Mutating a nanobody against a Thermus osmotic signal transduction-like protein

The target was an osmotic signal transduction-like protein from Thermus, possibly a single domain of it: MEERMWIAEEKVSGARLEEICRMAGYTTSVDQDGDLVVHGDALKTLVVVNREKSVIHFACVFSFEPWVPEQDRLLFVNRVNDTTHVLRFSMKVQLPDILVVDYDLPFQGGVLESQIRFVLRLFHQGLPLLIALHGGAGLLR

The starting binder was this nanobody, numbered sequentially rather than by an antibody scheme: QVQLVESGGGLVQVGGSLRLSCVVSGSRPRTFSMGWYRQAPGKRREMVADIVFYTLIRYAGSVKGRFTISRDNAKKTSYLQMNNVKPEDTGVYYCRLLDDDDYWGQGTQVTVSS

A model of the two together, with the target as the first chain:
Amino acid sequence: MEERMWIAEEKVSGARLEEICRMAGYTTSVDQDGDLVVHGDALKTLVVVNREKSVIHFACVFSFEPWVPEQDRLLFVNRVNDTTHVLRFSMKVQLPDILVVDYDLPFQGGVLESQIRFVLRLFHQGLPLLIALHGGAGLLR
Amino acid sequence: QVQLVESGGGLVQVGGSLRLSCVVSGSRPRTFSMGWYRQAPGKRREMVADIVFYTLIRYAGSVKGRFTISRDNAKKTSYLQMNNVKPEDTGVYYCRLLDDDDYWGQGTQVTVSS
């Protein structure tokens, strides 16, 4: 079980994360900034190693339908945050029609591969169901 | 300091094509969004196309199927390919780069003439 794999802080890297994602069954690519993109059936997750803050940043974005009023967008964001663990939902102030879903996994002192795989499951398996549960299918494109 | 420089604007005939470029100079931040906006005389600046986290590409309904946004990793450049232009496409086109900070170019004029 957790016999897998402690990753020492200094060994956390994009290459190691890509290996973990591929072994977990995901297709991966690298964006123009060198960051990992993890492809699931329903969505793509951006994965960034931030050494300055000692976090692995996982992020996914959606666009609200243009006819959704701001109040309904805010209520949706509050509702999902009120009922969800781990994942954070927000609207980007400078792009208020974009929903951001993210999580910063700390790796100061090291991190388990199983923690990384768990976050990937939350995004790729959990998030579509969560959005549907809270009526997001009619709000998001 | 980050600077965005647009180029490629000018006069184009209805039905013609034009390619706009946006070069990022200076220390480049990680990009949340890179995109193109336009402003016609007397109107608010509107989104034309953008790429969010490289994972989401969006187009305004009025340009979908006619315009294509792209990026060139090696040149730190964003492009807007404008095909089958219409008089309604006339305006000043701005490049935008959003990370923690919001950066805008100076704009490039596109004028569609019949």

All structures and binding outcomes described here came from computation, and none was measured.

1. The variant R30L, Y54W, R96Y was predicted to bind far worse than the starting design, which remained the running best. In the starting binder, Arg30 of CDR1 formed a salt bridge with target Asp35, Tyr54 of CDR2 lay against target Asp31, Gln32 and Asp33, and Arg96 of CDR3 hydrogen-bonded to the backbone of target Gln94. The variant could not be placed reliably on the target. Losing the arginines' polar contacts was a plausible cause, but no single mutation could be blamed.

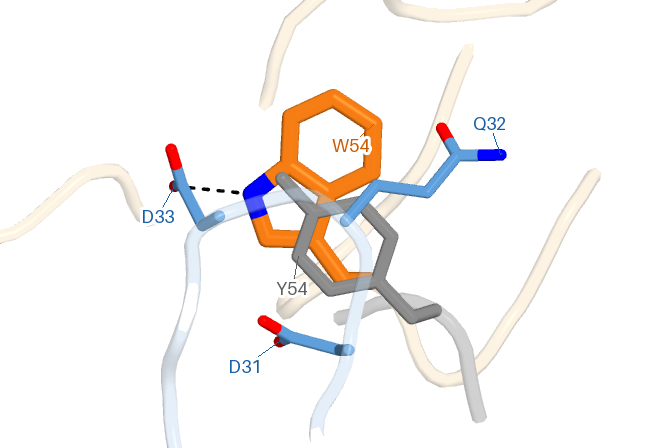
Y54W is shown near target Asp31, Gln32 and Asp33, with the old side chain gray, the new one orange and target residues blue. These views use one predicted model apiece and draw its polar contacts as dashes; the text goes by what most predictions agree on, which may be fewer bonds.

2. L98I and D101G, both in CDR3, were together predicted to improve binding, and this variant became the running best. Binder Ile98 kept leucine's contacts with target Gln94 and Leu95 but not Lys92. Binder Gly101 grazed target Gln94, whereas the aspartate had made no stable contact. Packing against target Ala59 and Gln32 also diminished, so the contacts did not readily explain the gain.

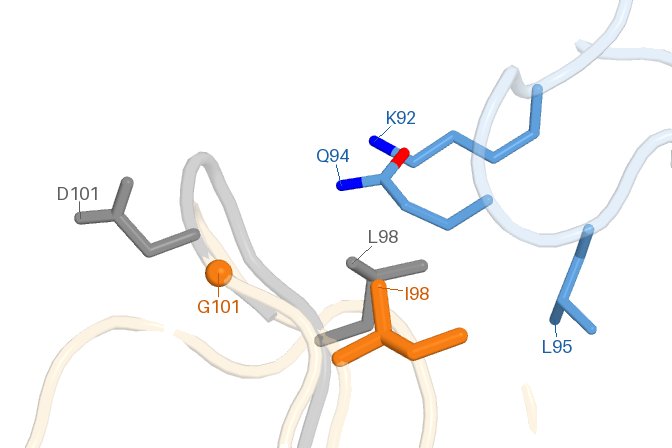
L98I and D101G are shown with target Lys92, Gln94 and Leu95.

3. L56N with R96Y was far inferior to the running best by the score and was dropped. Binder Leu56, in CDR2, had rested on Val61 in a target strand, and binder Arg96 had bonded to the target's Gln94 backbone. No trustworthy pose emerged, although a polar asparagine would be expected to suit a valine neighbour less well than leucine did.

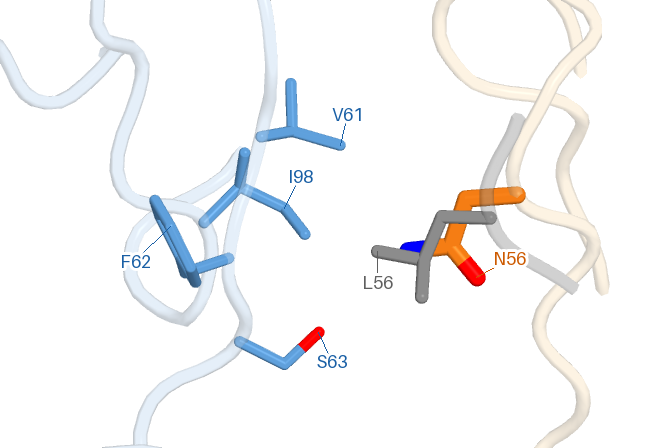
L56N is shown with target Val61, Phe62, Ser63 and Ile98.

4. R96S and G101N were predicted to impair binding severely, and neither was kept. The model found no convincing arrangement for the complex. Serine was probably too short to replace the bond from binder Arg96 to the backbone of target Gln94, while asparagine added bulk where binder Gly101 had only brushed that residue.

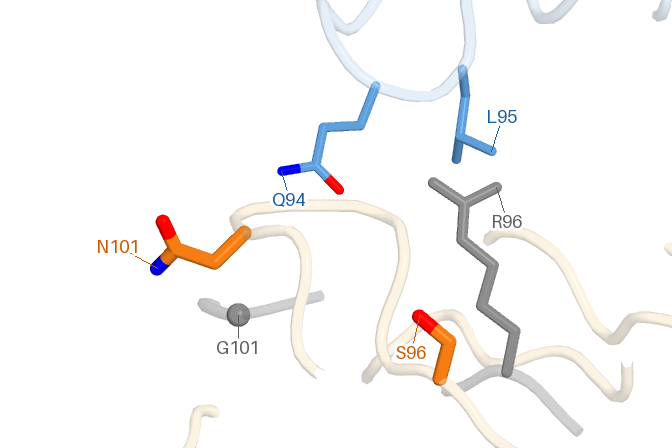
R96S and G101N appear beside target Gln94 and Leu95.

5. With R30G and I98Y, the nanobody was predicted to bind far worse, so the running best stood. Glycine removed the charge that binder Arg30 had paired with target Asp35. Tyrosine put a large ring where binder Ile98 had fitted against target Gln94 and Leu95. Either could have mattered, but the new pose was too uncertain to interpret.

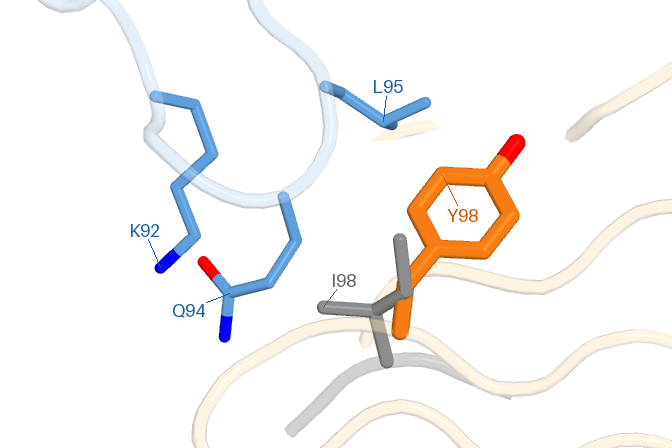
I98Y, overlaid on the earlier design's pose, is shown with target Lys92, Gln94 and Leu95.

6. The CDR2 mutations F53L, Y54F and R58F gave a variant far inferior by the score, which was set aside. Binder Leu53 kept target Val61 but lost Leu46, and binder Phe54 shifted from target Gln32 and Asp33 toward Val37, Lys44 and Leu46. Binder Phe58 still touched target Ser63 and Ile98, but lacked arginine's hydrogen bond to Ser63 and salt bridge to Asp97. Trading those polar links for packing may have been costly, although binder Val52 and Thr55 lost contacts too.

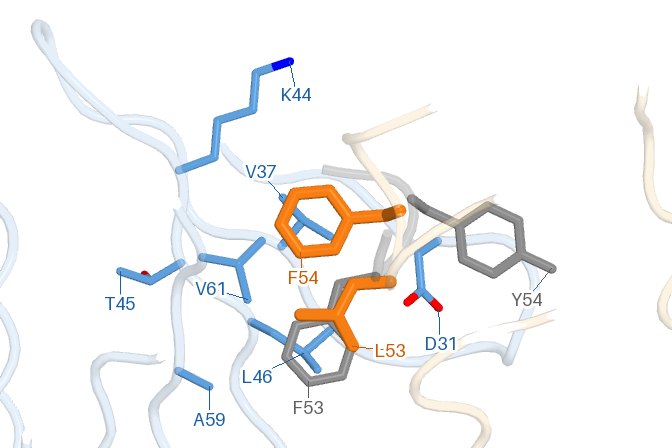
Y54F and F53L are shown with target Asp31, Val37, Lys44, Leu46 and Val61.

7. F32Y with G101V was predicted to impair binding greatly and was discarded. Binder Phe32, in CDR1, had nestled against target Val61, Lys92 and Val100. Tyrosine kept Lys92 and met target Leu95 but left both valines, suggesting that its hydroxyl suited this nonpolar patch poorly. Binder Val101 made no lasting contact, and the salt bridge from binder Arg30 to target Asp35 disappeared.

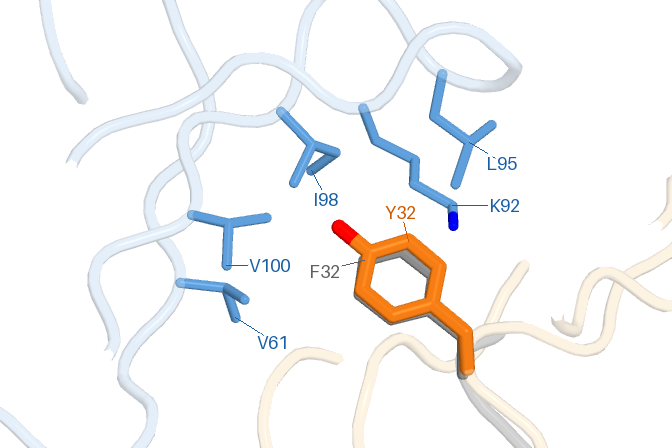
F32Y is shown among target Val61, Lys92, Leu95, Ile98 and Val100.

8. The combination R30I, F53I, L56F was predicted to bind much worse than the running best and was not kept. Binder Phe56 reached beyond target Val61 to Lys44, Leu46 and Cys60, and binder Ile53 exchanged target Leu46 for Val100. However, binder Ile30 could not pair with target Asp35, and binder Phe32 and Tyr54 both lost packing. A wider footprint at one position apparently did not repay losses at others.

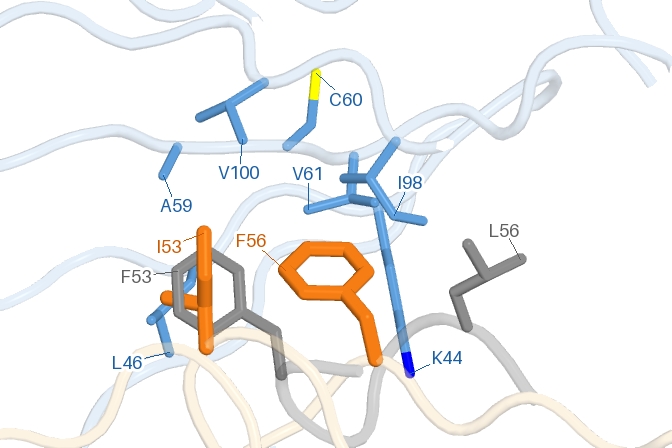
L56F and F53I appear with target Lys44, Leu46, Cys60, Val61 and Val100.

9. R30I with V52W was far inferior by the score, leaving the running best unchanged. Isoleucine again removed the charge facing target Asp35, and tryptophan may have crowded the spot where the small binder Val52 of CDR2 had met target Val61. Without a dependable pose, both explanations remained inferences.

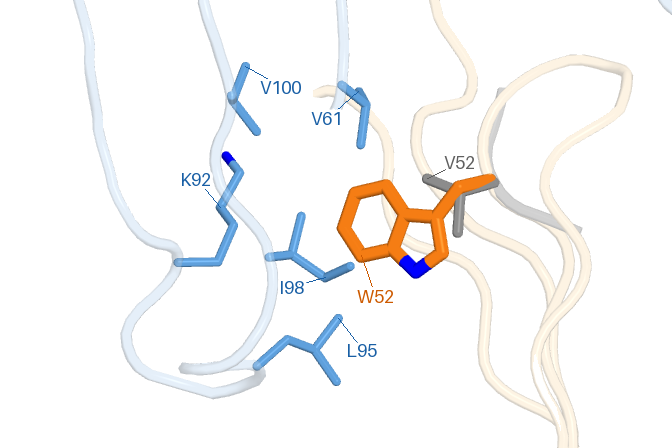
V52W is shown with target Val61, Lys92, Leu95, Ile98 and Val100.

10. S33W, R58W and R96T were predicted to impair binding sharply and were dropped. Binder Ser33, in CDR1, had only skimmed target Leu95, whereas binder Arg58 had engaged target Ser63, Asp97 and Ile98, and binder Arg96 the target's Gln94 backbone. The variant added bulky rings while removing both charges, and the model could not settle on how it would sit.

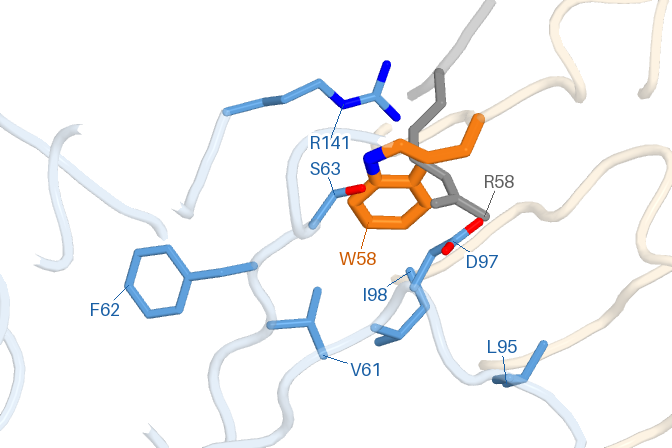
R58W is shown with target residues including Ser63, Asp97 and Ile98.

11. The variant T31R, R96V was predicted to bind far worse and was not carried forward. Binder Thr31, in CDR1, had lightly touched target Asp33, yet arginine there found no stable partner. Binder Val96 lost the bond to the backbone of target Gln94. A hydrogen bond gained between binder Tyr54 and target Asp33 evidently did not compensate.

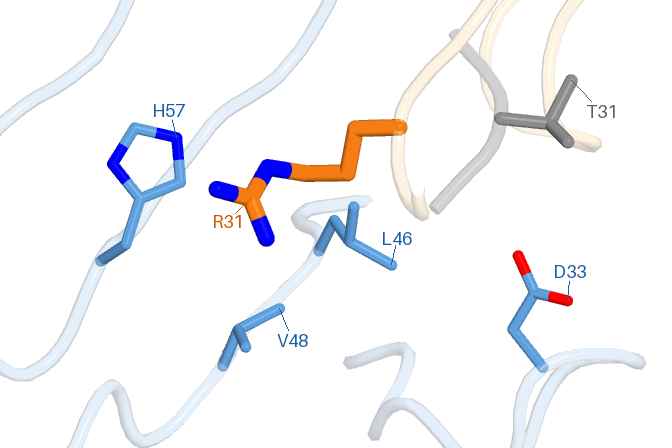
T31R appears with target Asp33, Leu46, Val48 and His57.

12. T31K with I98Q was far inferior by the score, and the running best stood. Binder Lys31 formed salt bridges with target Asp31, Asp33 and Asp35, while binder Gln98 bonded to the backbone of target Gln94 and stayed against Leu95. Meanwhile, binder Phe32 lost target Val61, Lys92 and Val100. Charge pairs must compete with water, and these may have been worth less than the aromatic packing that vanished.

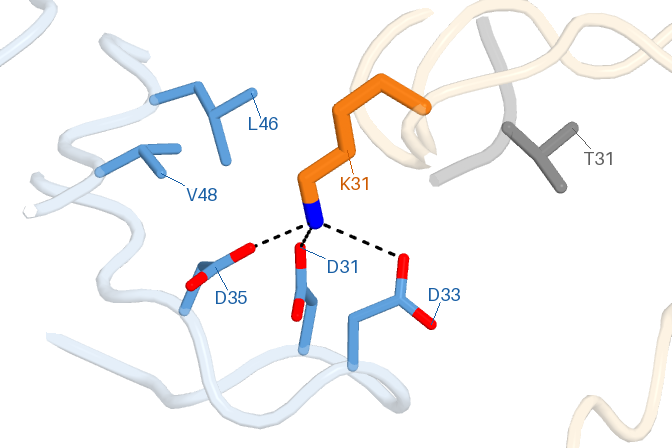
T31K is shown with target Asp31, Asp33, Asp35, Leu46 and Val48.

13. S33Y, L56M and R96S together were predicted to impair binding heavily and were rejected. Binder Tyr33 leaned more fully on target Leu95 than serine had, and binder Met56 extended from target Val61 to Phe62 and Ser63. Binder Ser96, however, made no stable contact. The missing bond to the target's Gln94 backbone was the most visible loss, although this variant did not isolate it.

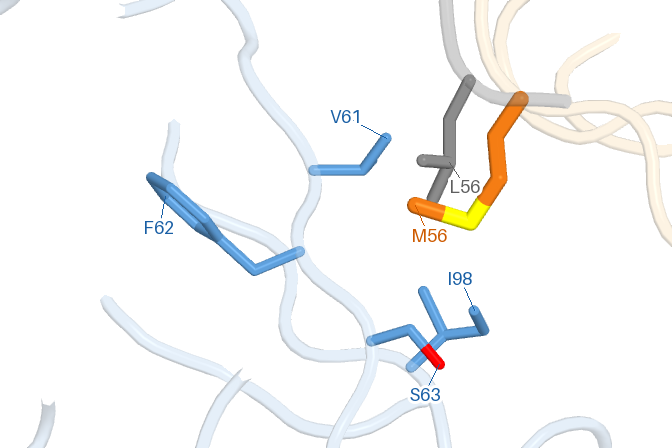
L56M is shown beside target Val61, Phe62, Ser63 and Ile98.

14. A variant carrying S33K, Y54W and L56P was predicted to bind much worse and was also left behind. It yielded no reliable pose. Proline may have distorted CDR2 where binder Leu56 had met target Val61, lysine brought a charge near the nonpolar target Leu95, and tryptophan enlarged the ring that had lain on target Asp31, Gln32 and Asp33.

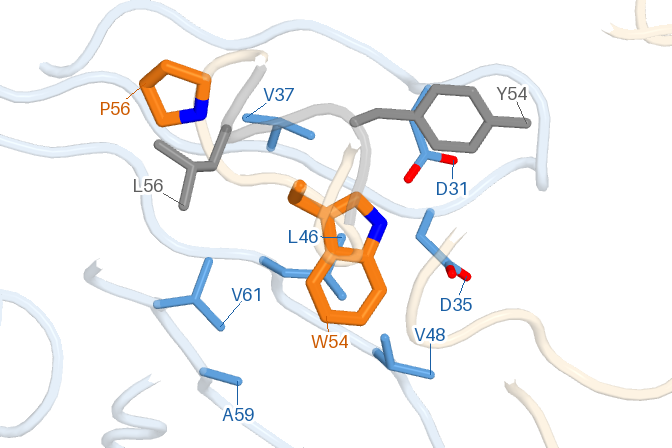
Y54W and L56P, overlaid on the earlier design's pose, appear with target Asp31, Asp35, Val37, Leu46 and Val61.

15. S33A with T55I was superior by the score and became the running best, retaining L98I and D101G. Binder Ala33 grazed target Leu95 just as serine had. In CDR2, binder Ile55 kept threonine's contacts with target Val37 and Lys44 and added Cys60 and Val61. Isoleucine preserves threonine's branching while replacing its hydroxyl with hydrocarbon, which plausibly suited this largely nonpolar strand surface. A contribution from S33A could not be excluded.

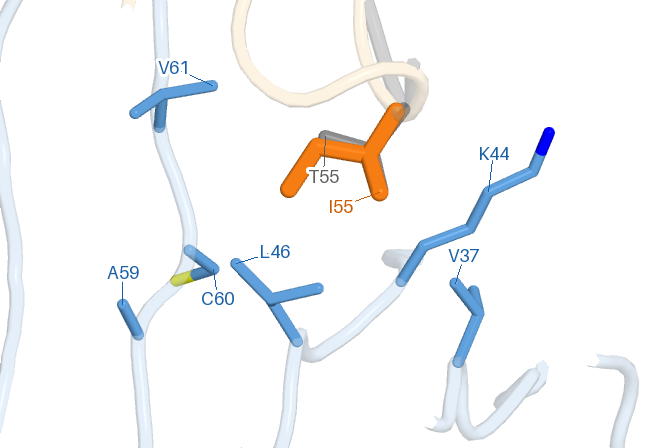
T55I is shown with target Val37, Lys44, Leu46, Cys60 and Val61.

16. R30Q, L56A and R96P were predicted to impair binding greatly relative to the new running best and were dropped. The complex could not be modelled with confidence. Glutamine lacked the charge that binder Arg30 had offered target Asp35, alanine had less reach toward target Val61, and proline could not donate a hydrogen bond to the backbone of target Gln94.

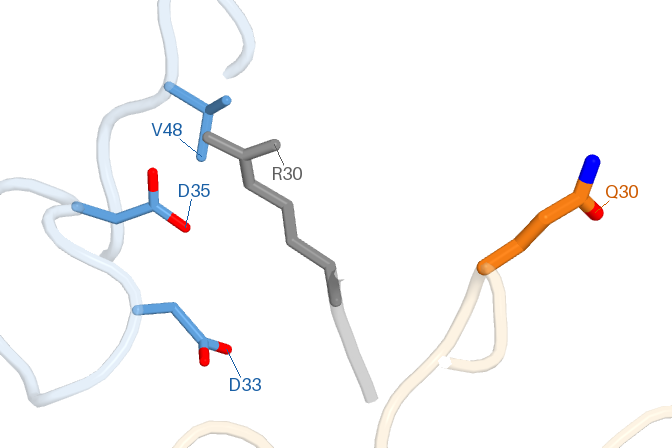
R30Q, overlaid on the earlier design's pose, is shown with target Asp33, Asp35 and Val48.

17. With I55E and I98Q, the nanobody was predicted to bind far worse, and both isoleucines were retained. Binder Glu55 formed a salt bridge with target Lys44 but gave up packing on Val37, Lys44, Cys60 and Val61. Binder Gln98 still lay against target Gln94 and Leu95, while binder Tyr54 lost target Gln32 and Asp33. As in variant 12, a new charge pair seemed a poor exchange for nonpolar packing.

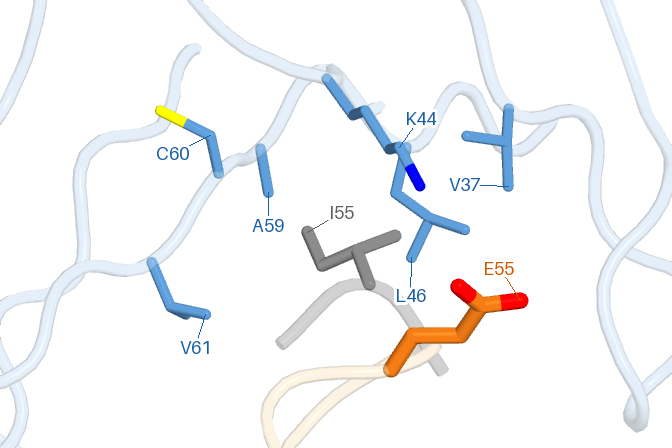
I55E appears with target Val37, Lys44, Leu46, Cys60 and Val61.

18. M34T, F53L and Y54S were together predicted to improve binding, making this variant the running best. Binder position 34, in CDR1, made no stable target contact before or after. Binder Leu53 preserved the packing on target Leu46 and Val61, and binder Ser54 left target Gln32 and Asp33 but hydrogen-bonded to Asp31. Binder Val52 gained target Ile98 and binder Ile55 gained target Leu46, so smaller side chains may have let CDR2 settle more closely. F53L had also appeared in variant 6, a reminder that a group's outcome need not reflect each member.

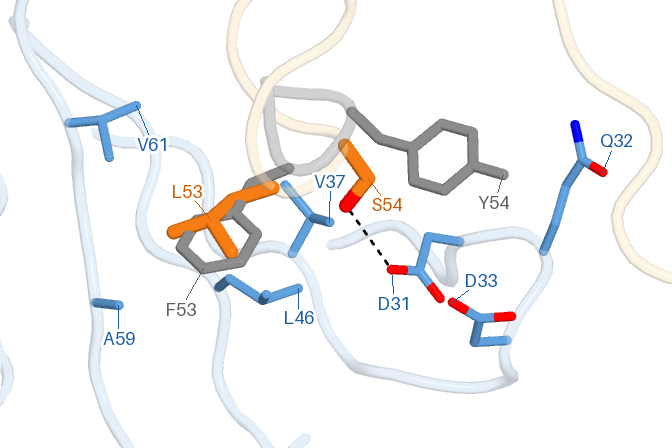
F53L and Y54S are shown with target Asp31, Gln32, Asp33, Leu46 and Val61.

Variant 18 was the best overall and was predicted to bind far better than the starting design. It carried S33A, M34T, F53L, Y54S, T55I, L98I and D101G, and its interface was modelled with confidence.

Its sequence was: QVQLVESGGGLVQVGGSLRLSCVVSGSRPRTFATGWYRQAPGKRREMVADIVLSILIRYAGSVKGRFTISRDNAKKTSYLQMNNVKPEDTGVYYCRLIDDGDYWGQGTQVTVSS

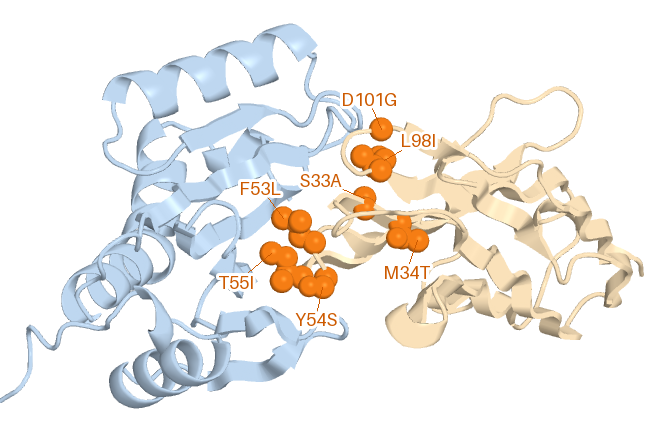
The whole final complex is shown with the target pale blue, the binder pale orange and side chains that differ from the start as orange spheres.

The predictions favored a nonpolar centre built around target Val61. On the binder, this meant phenylalanine at 32 and aliphatic side chains at 52, 53, 55 and 56, which together also covered target Val37, Leu46, Cys60, Ile98 and Val100. Binder Ile98 added packing against the target loop at Gln94 and Leu95.

Around that centre, the predictions favored specific polar partners: binder Arg30 for target Asp35, binder Arg58 for target Asp97 and Ser63, binder Arg96 for the backbone of target Gln94, and a small hydrogen-bonding side chain at binder position 54 for target Asp31. Every variant that replaced one of these arginines was predicted to bind far worse, though each carried other mutations too. With the same caution, the predictions argued against tryptophan in CDR2, a hydroxyl on binder Phe32, and new salt bridges gained at the expense of nonpolar packing.